Antibody variants against an HxlR-type helix-turn-helix protein

The target was an HTH hxlR-type domain-containing protein from Eubacteriales: MEQTELEEFIESIRSSDISGECSVKRALDVVGGKWKLNILTLIVQLDTVRFNEMKRRLYGITNTMLTNSLKELEADKLIKRTQYNEMPLRVEYSLTEKGKSILPVLLELSKWWKQYTTDI

The starting antibody Fv, numbered sequentially along each chain, was: VH: QVQLVQSGAEVKKPGASVKVSCKASGYIFTDYLINWVRQAPRQGLEWMGMIDADTGEARYAQKFKDRVTMTRDTSTSTVYMELSSLRSEDTAVYYCARLLVADEVIPEDYWGQGTLVTVSS VL: DIVMTQTPLSLSVTPGQPASISCRSSESLKYTDGYTYLYWYLHKPGQPPQLLIYLVSNRYSGVPDRFSGSGSGTDFTLKISRVEAEDVGVYYCMQMLQIPPTFGGGTKVEIK

Co-folded model of the target and the binder:
Amino acid sequence: MEQTELEEFIESIRSSDISGECSVKRALDVVGGKWKLNILTLIVQLDTVRFNEMKRRLYGITNTMLTNSLKELEADKLIKRTQYNEMPLRVEYSLTEKGKSILPVLLELSKWWKQYTTDI
Amino acid sequence: QVQLVQSGAEVKKPGASVKVSCKASGYIFTDYLINWVRQAPRQGLEWMGMIDADTGEARYAQKFKDRVTMTRDTSTSTVYMELSSLRSEDTAVYYCARLLVADEVIPEDYWGQGTLVTVSS
Amino acid sequence: DIVMTQTPLSLSVTPGQPASISCRSSESLKYTDGYTYLYWYLHKPGQPPQLLIYLVSNRYSGVPDRFSGSGSGTDFTLKISRVEAEDVGVYYCMQMLQIPPTFGGGTKVEIK
């Protein structure tokens, strides 16, 4: 039951030592950082996207920040870099099934934020 | 760092085959195409083909289509180029390369050290 | 196949003087994405080819600013504003618009 799961989760927090890891911390390490959520949502909007399109749409991102964020997202298997077997050489980025599976979680975070922060 | 390391020089007789290896390191092997380019003595550079390291699908220049086979082994991050029915005009240095893609802002172009193949009677 | 024609075949240059290499393609190298797929490589003996210029005019990382590329459509030029001893080798233009990608015949640059 949902109440039992919450109680178990709270108990795991209370019994954790400082050096322990929890699944929420690991999940936030995966999608956290300055730009990763913005990149993921942009790919949701565009389905597939090239590097320079991402740079144009993500105002203020540097080339280094975008490159590093894409490498990290790919290493975590949230996005796929596809180089097509054609000329001119072309690369596109898309969400993996794992990447898509984060979207319901992001929806719940959005609902929580909207529910308690409607002052503006 | 990204490296492409090729197998050593080979001497072959006409009519034989040669298989040159190219071992990749320092990057996600299956994310990139690998190209093969050769240069015969006193001649220019010539593209032979490319292989998708993820799918194993290859595209060949028409000149080599009937004699070249490109394969890969994802477990060793290695690409192979096999050229059959060798002729003296196949004497060349053979390069593997990971060629630059225009729409990446830190563009990267990497070449193997080259493999000399000598075809002589 | 797109034919790439380079001139001159060789060039002997006094150190510190400029050099210019021409490349002409048999078809326009401009693609529907707005890029023109023309590249310049330097090939020195005993080394793999080195990329100098990509997409007509962009210098590759680590390439000195004395190298510049220009052109459009079918006509392209590589310029070296002041040739140095380390610039000796064979220069190739290359198209990567379509399969097979093709190279020019090369231009050998020597110091006299």

All structures and binding outcomes here were computed, and none was measured in an experiment.

We began with heavy L33D, at a leucine that rested against target Q83 and N85. The mutation was predicted to impair binding, so the starting design remained our reference, the best so far. Aspartate kept the Q83 contacts, including a backbone hydrogen bond, but lost N85, suggesting that this spot preferred nonpolar packing to a charge.

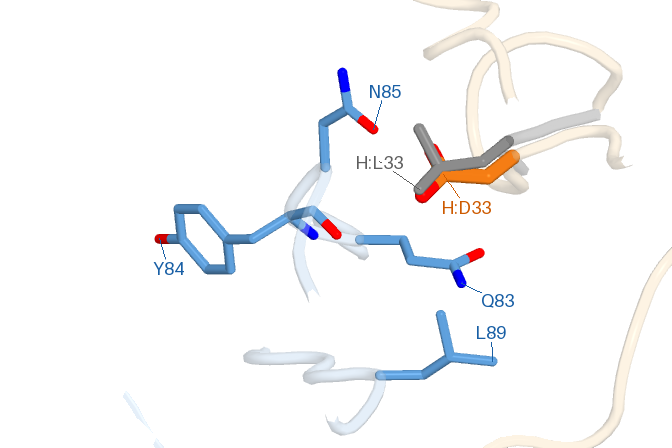
Heavy L33D near target Q83 and N85, with the old side chain gray, the new one orange and target residues blue. Dashes in these pictures mark polar contacts in a single prediction; a bond that most other predictions lack is treated as absent in the text.

Round two combined heavy D52I/light I99M, at residues touching target N85 and M87, respectively. Predicted binding hardly moved, and the pair was set aside. Isoleucine still met N85, while methionine only grazed M87 and heavy E57 lost its bond to N85.

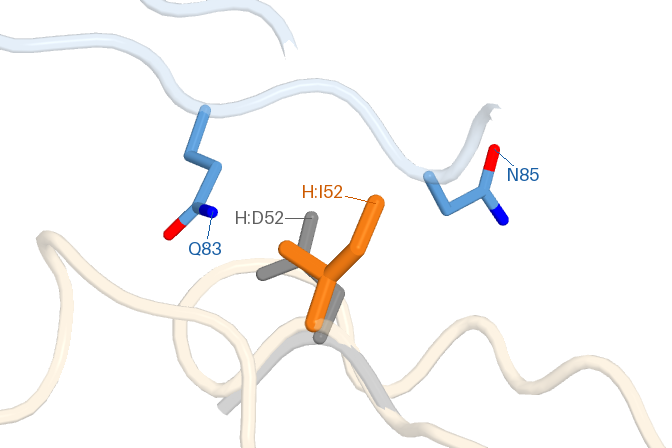
Heavy D52I beside target Q83 and N85.

Next came light L97G, where leucine only brushed target M87 and P88. It was predicted to be tolerated, leaving the reference unchanged. Glycine was similarly peripheral, so the side chain probably contributed little.

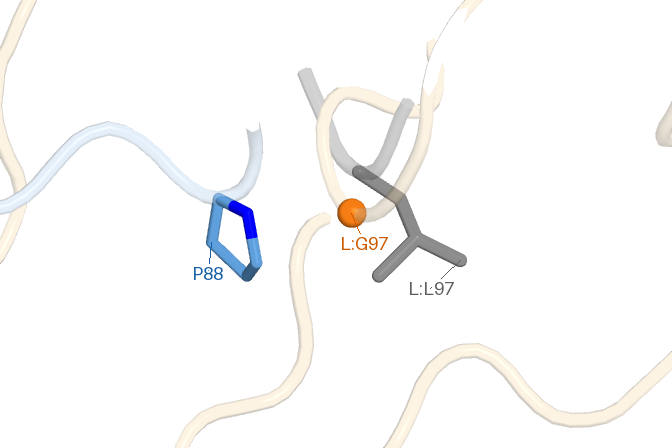
Light L97G near target P88.

Heavy E104T replaced a glutamate that formed a salt bridge with target R81, hydrogen-bonded to Y93 and lay against V91. The modelled interaction was about as strong, and glutamate stayed. Threonine gave up those contacts and merely skimmed target F51 and N52. The contacts did not explain why this cost so little.

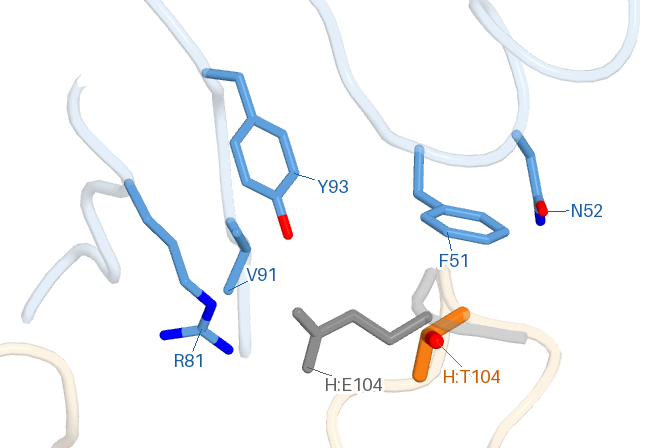
Heavy E104T among target F51, N52, R81, V91 and Y93.

Round five, light L97Y, revisited the leucine at the fringe of target M87 and P88. Predicted binding was unchanged, as was the reference. The larger ring, like glycine, found no substantial contact.

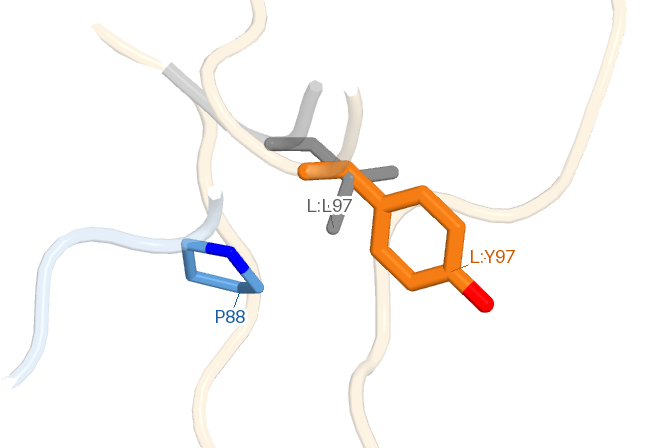
Light L97Y beside target P88.

In heavy D52N/L99F, the original aspartate leaned on target N85 and the leucine scarcely reached L89. This variant was predicted to bind better and became the reference. Asparagine hydrogen-bonded to target N85 and the Q83 backbone, while phenylalanine only grazed M87 and L89. Light L97 and I99 also gained packing against target P88 and E86, though some contacts elsewhere lapsed. An amide can donate hydrogen bonds that aspartate cannot, a plausible explanation, but neither mutation was tested alone.

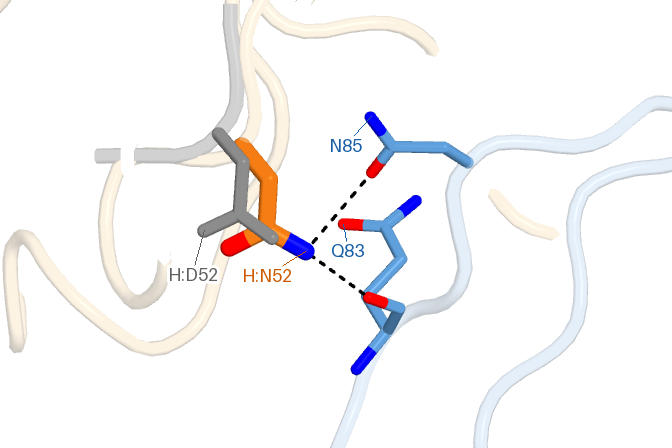
Heavy D52N with target Q83 and N85.

Round seven brought heavy F99Y/V101L. The phenylalanine sat loosely by target M87 and L89, and the valine nestled against L89 and V91. The modelled interaction got weaker, and both mutations were dropped. Each new residue only skimmed L89, and heavy D103 lost contacts with target R50 and N52. The extra bulk may have displaced heavy CDR3.

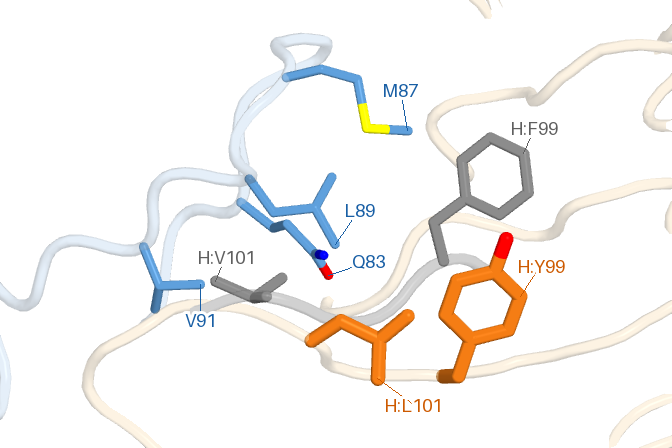
Heavy F99Y/V101L near target M87, L89 and V91.

Heavy E57D/V101T changed that same valine, along with a glutamate whose backbone bonded to target N85. The pair was predicted to be neutral and was not kept. The backbone bond survived, and threonine still met target L89 and V91, although heavy D103 lost contacts with target N52. Threonine is branched like valine, so shape probably mattered here.

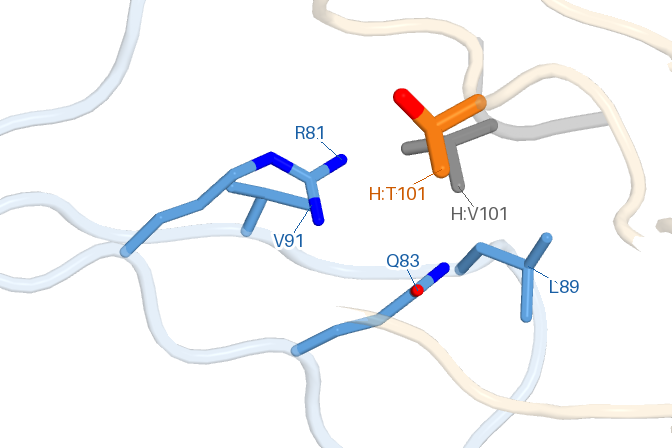
Heavy V101T beside target L89 and V91.

Heavy E57Q then removed the charge from the glutamate bonded to target N85. Modelled binding stayed level, and the reference stood. Glutamine made the same bond, which used the main chain and presumably needed no charge.

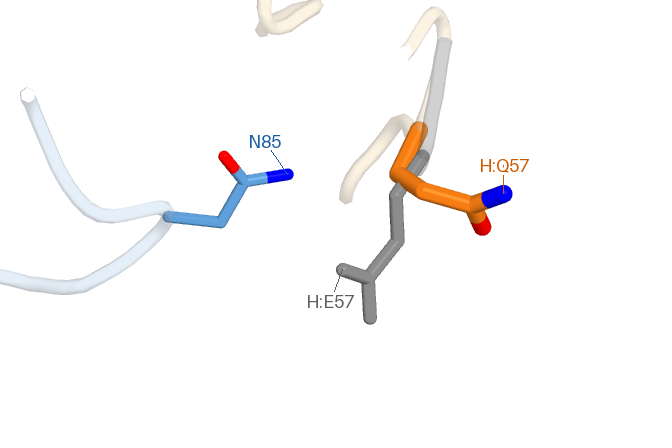
Heavy E57Q near target N85.

Round ten was heavy D31S. The aspartate held target R81 through packing and a backbone hydrogen bond, but lay close to the negative charge of target E74. The mutation was predicted to improve binding and was carried forward. Serine preserved the R81 contacts and hydrogen-bonded to E74, while heavy E108 gained a salt bridge to target K71. Exchanging repulsion for a hydrogen bond was the likely benefit.

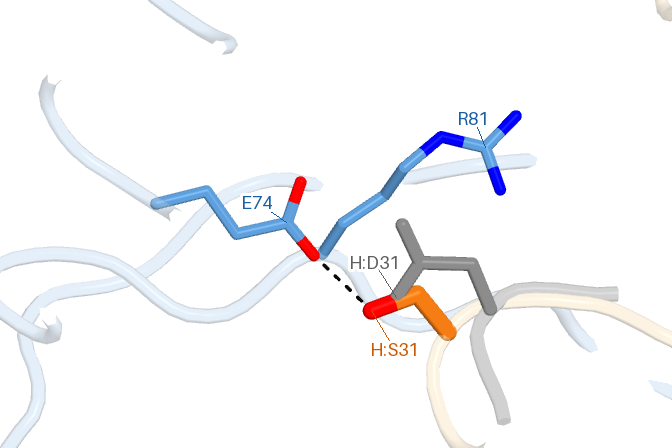
Heavy D31S with target E74 and R81.

Heavy V105G removed a side chain that rested on target F51 and N63. The modelled interaction got stronger, making this the reference. Glycine only brushed target F51, N63 and T67, but heavy D103 gained a hydrogen bond to the target N52 backbone. Perhaps a smaller, more flexible residue let the loop settle, outweighing the lost packing.

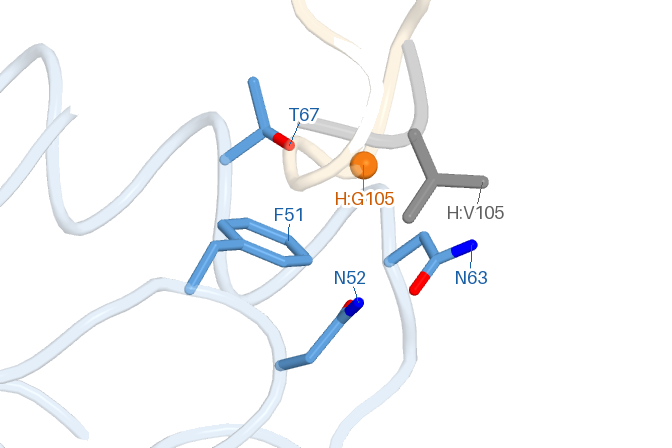
Heavy V105G among target F51, N52, N63 and T67.

With heavy E57T we returned to the glutamate bonded to target N85. Threonine was predicted to be tolerated but was not adopted. The backbone bond again persisted, apparently indifferent to the side chain.

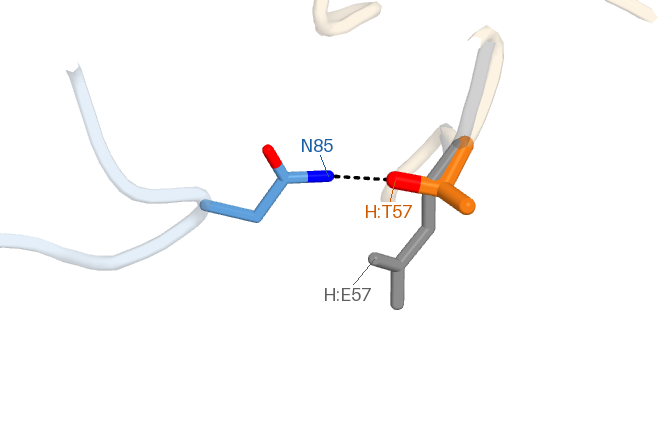
Heavy E57T beside target N85.

Heavy F99I replaced the ring lying loosely near target M87 and L89. Predicted binding was much the same, so phenylalanine remained. Isoleucine packed against L89, and heavy M50 and light M96 gained contacts, but light I99 lost target E86. These shifts may have balanced out.

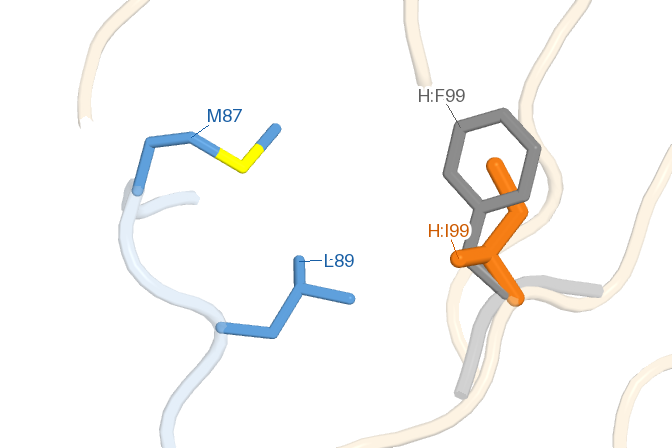
Heavy F99I near target M87 and L89.

Round fourteen was heavy S31E/D103P. Serine had bonded to target E74, while aspartate formed a salt bridge with target R50 and hydrogen bonds with target N52. The variant was predicted to bind far worse and was discarded. Glutamate put negative charge back beside E74, and proline kept only a glancing contact with N52. Heavy E104 also switched from target R81 and Y93 to R50 and F51. Repulsion and a lost polar anchor probably both contributed, though their shares could not be separated.

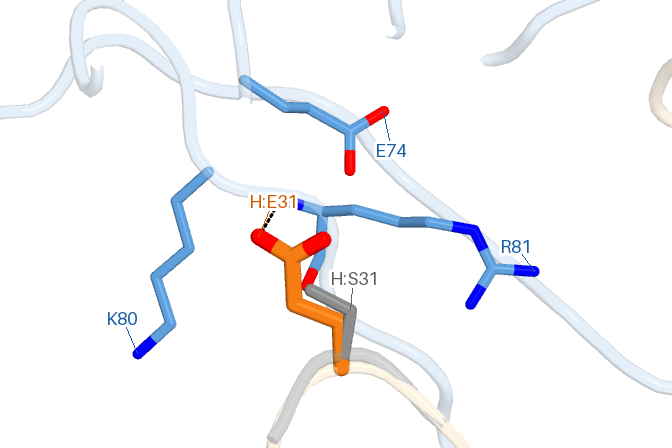
Heavy S31E with target E74, K80 and R81.

Heavy R59I replaced an arginine that hydrogen-bonded to the target N85 backbone. The modelled interaction held steady, and the reference was retained. Isoleucine lay against N85 instead, possibly compensating for the bond.

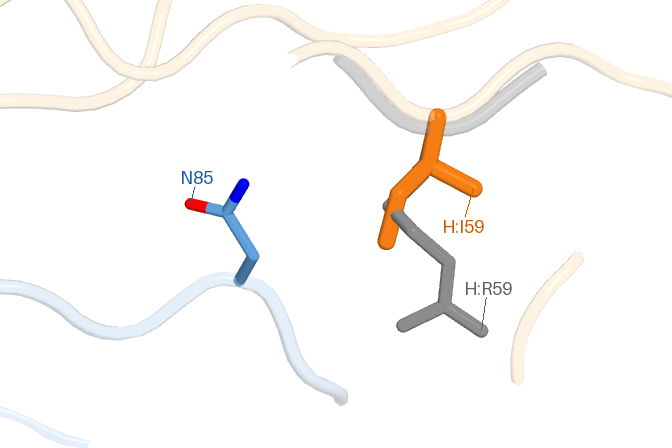
Heavy R59I beside target N85.

Heavy I106V/light L97T shortened residues touching target T67 and P88, respectively. The pair made little predicted difference and was left behind. Valine still reached T67, while threonine loosened from P88, consistent with the earlier tolerance at light 97.

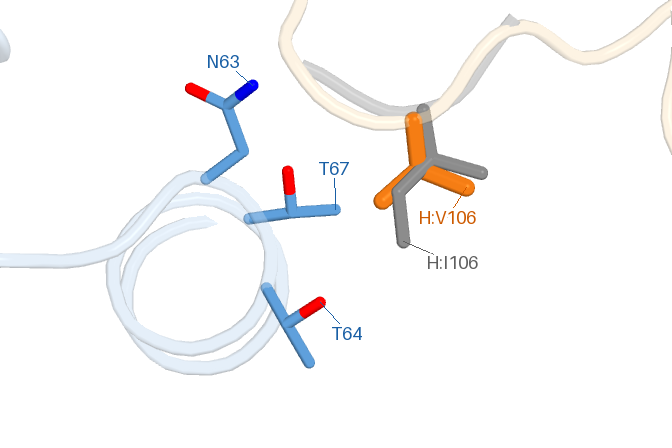
Heavy I106V near target N63, T64 and T67.

Light P101V exchanged a proline set against target M87. It was predicted to be neutral, and proline stayed. Valine also met M87, suggesting that either compact nonpolar residue could serve.

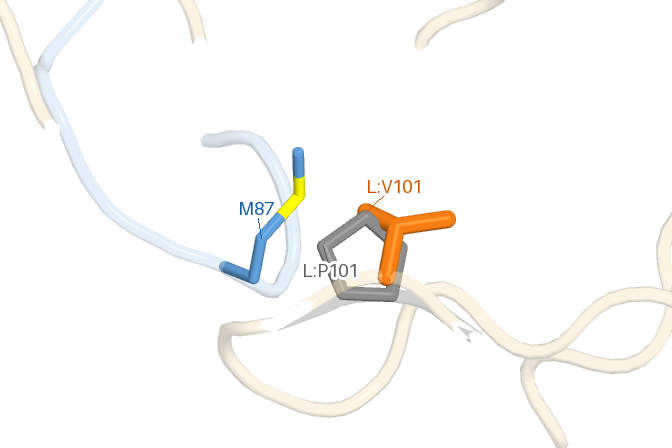
Light P101V beside target M87.

The best design overall came from round eleven and carried heavy D31S/D52N/L99F/V105G. It was predicted to bind far better than the start, with a confidently modelled interface. Its sequence was: VH: QVQLVQSGAEVKKPGASVKVSCKASGYIFTSYLINWVRQAPRQGLEWMGMINADTGEARYAQKFKDRVTMTRDTSTSTVYMELSSLRSEDTAVYYCARFLVADEGIPEDYWGQGTLVTVSS VL: DIVMTQTPLSLSVTPGQPASISCRSSESLKYTDGYTYLYWYLHKPGQPPQLLIYLVSNRYSGVPDRFSGSGSGTDFTLKISRVEAEDVGVYYCMQMLQIPPTFGGGTKVEIK

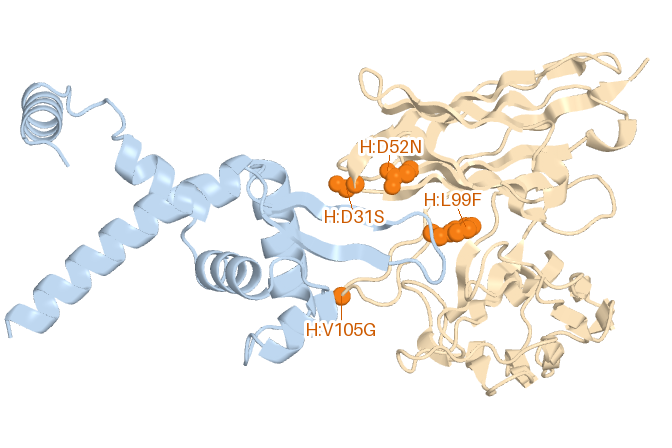
The final complex, with the target pale blue, the binder pale orange and side chains differing from the start as orange spheres.

So what did this target want? The predictions favored a small, neutral hydrogen-bonding residue at heavy 31 beside target E74, leucine at heavy 33 against target Q83 and N85, and glycine at heavy 105. They also favored an amide at heavy 52, tested only together with phenylalanine at heavy 99. Paired mutations pointed to a compact branched residue at heavy 101, against target L89 and V91, and aspartate at heavy 103, facing target R50 and N52.

The light chain covered target M87 and P88 with aromatic and nonpolar side chains, while light 97 and heavy 57, 59 and 104 accepted the replacements tried. The predictions argued against acidic residues at heavy 31 or 33 and, less certainly, against added bulk at heavy 99 and 101 together or proline at heavy 103.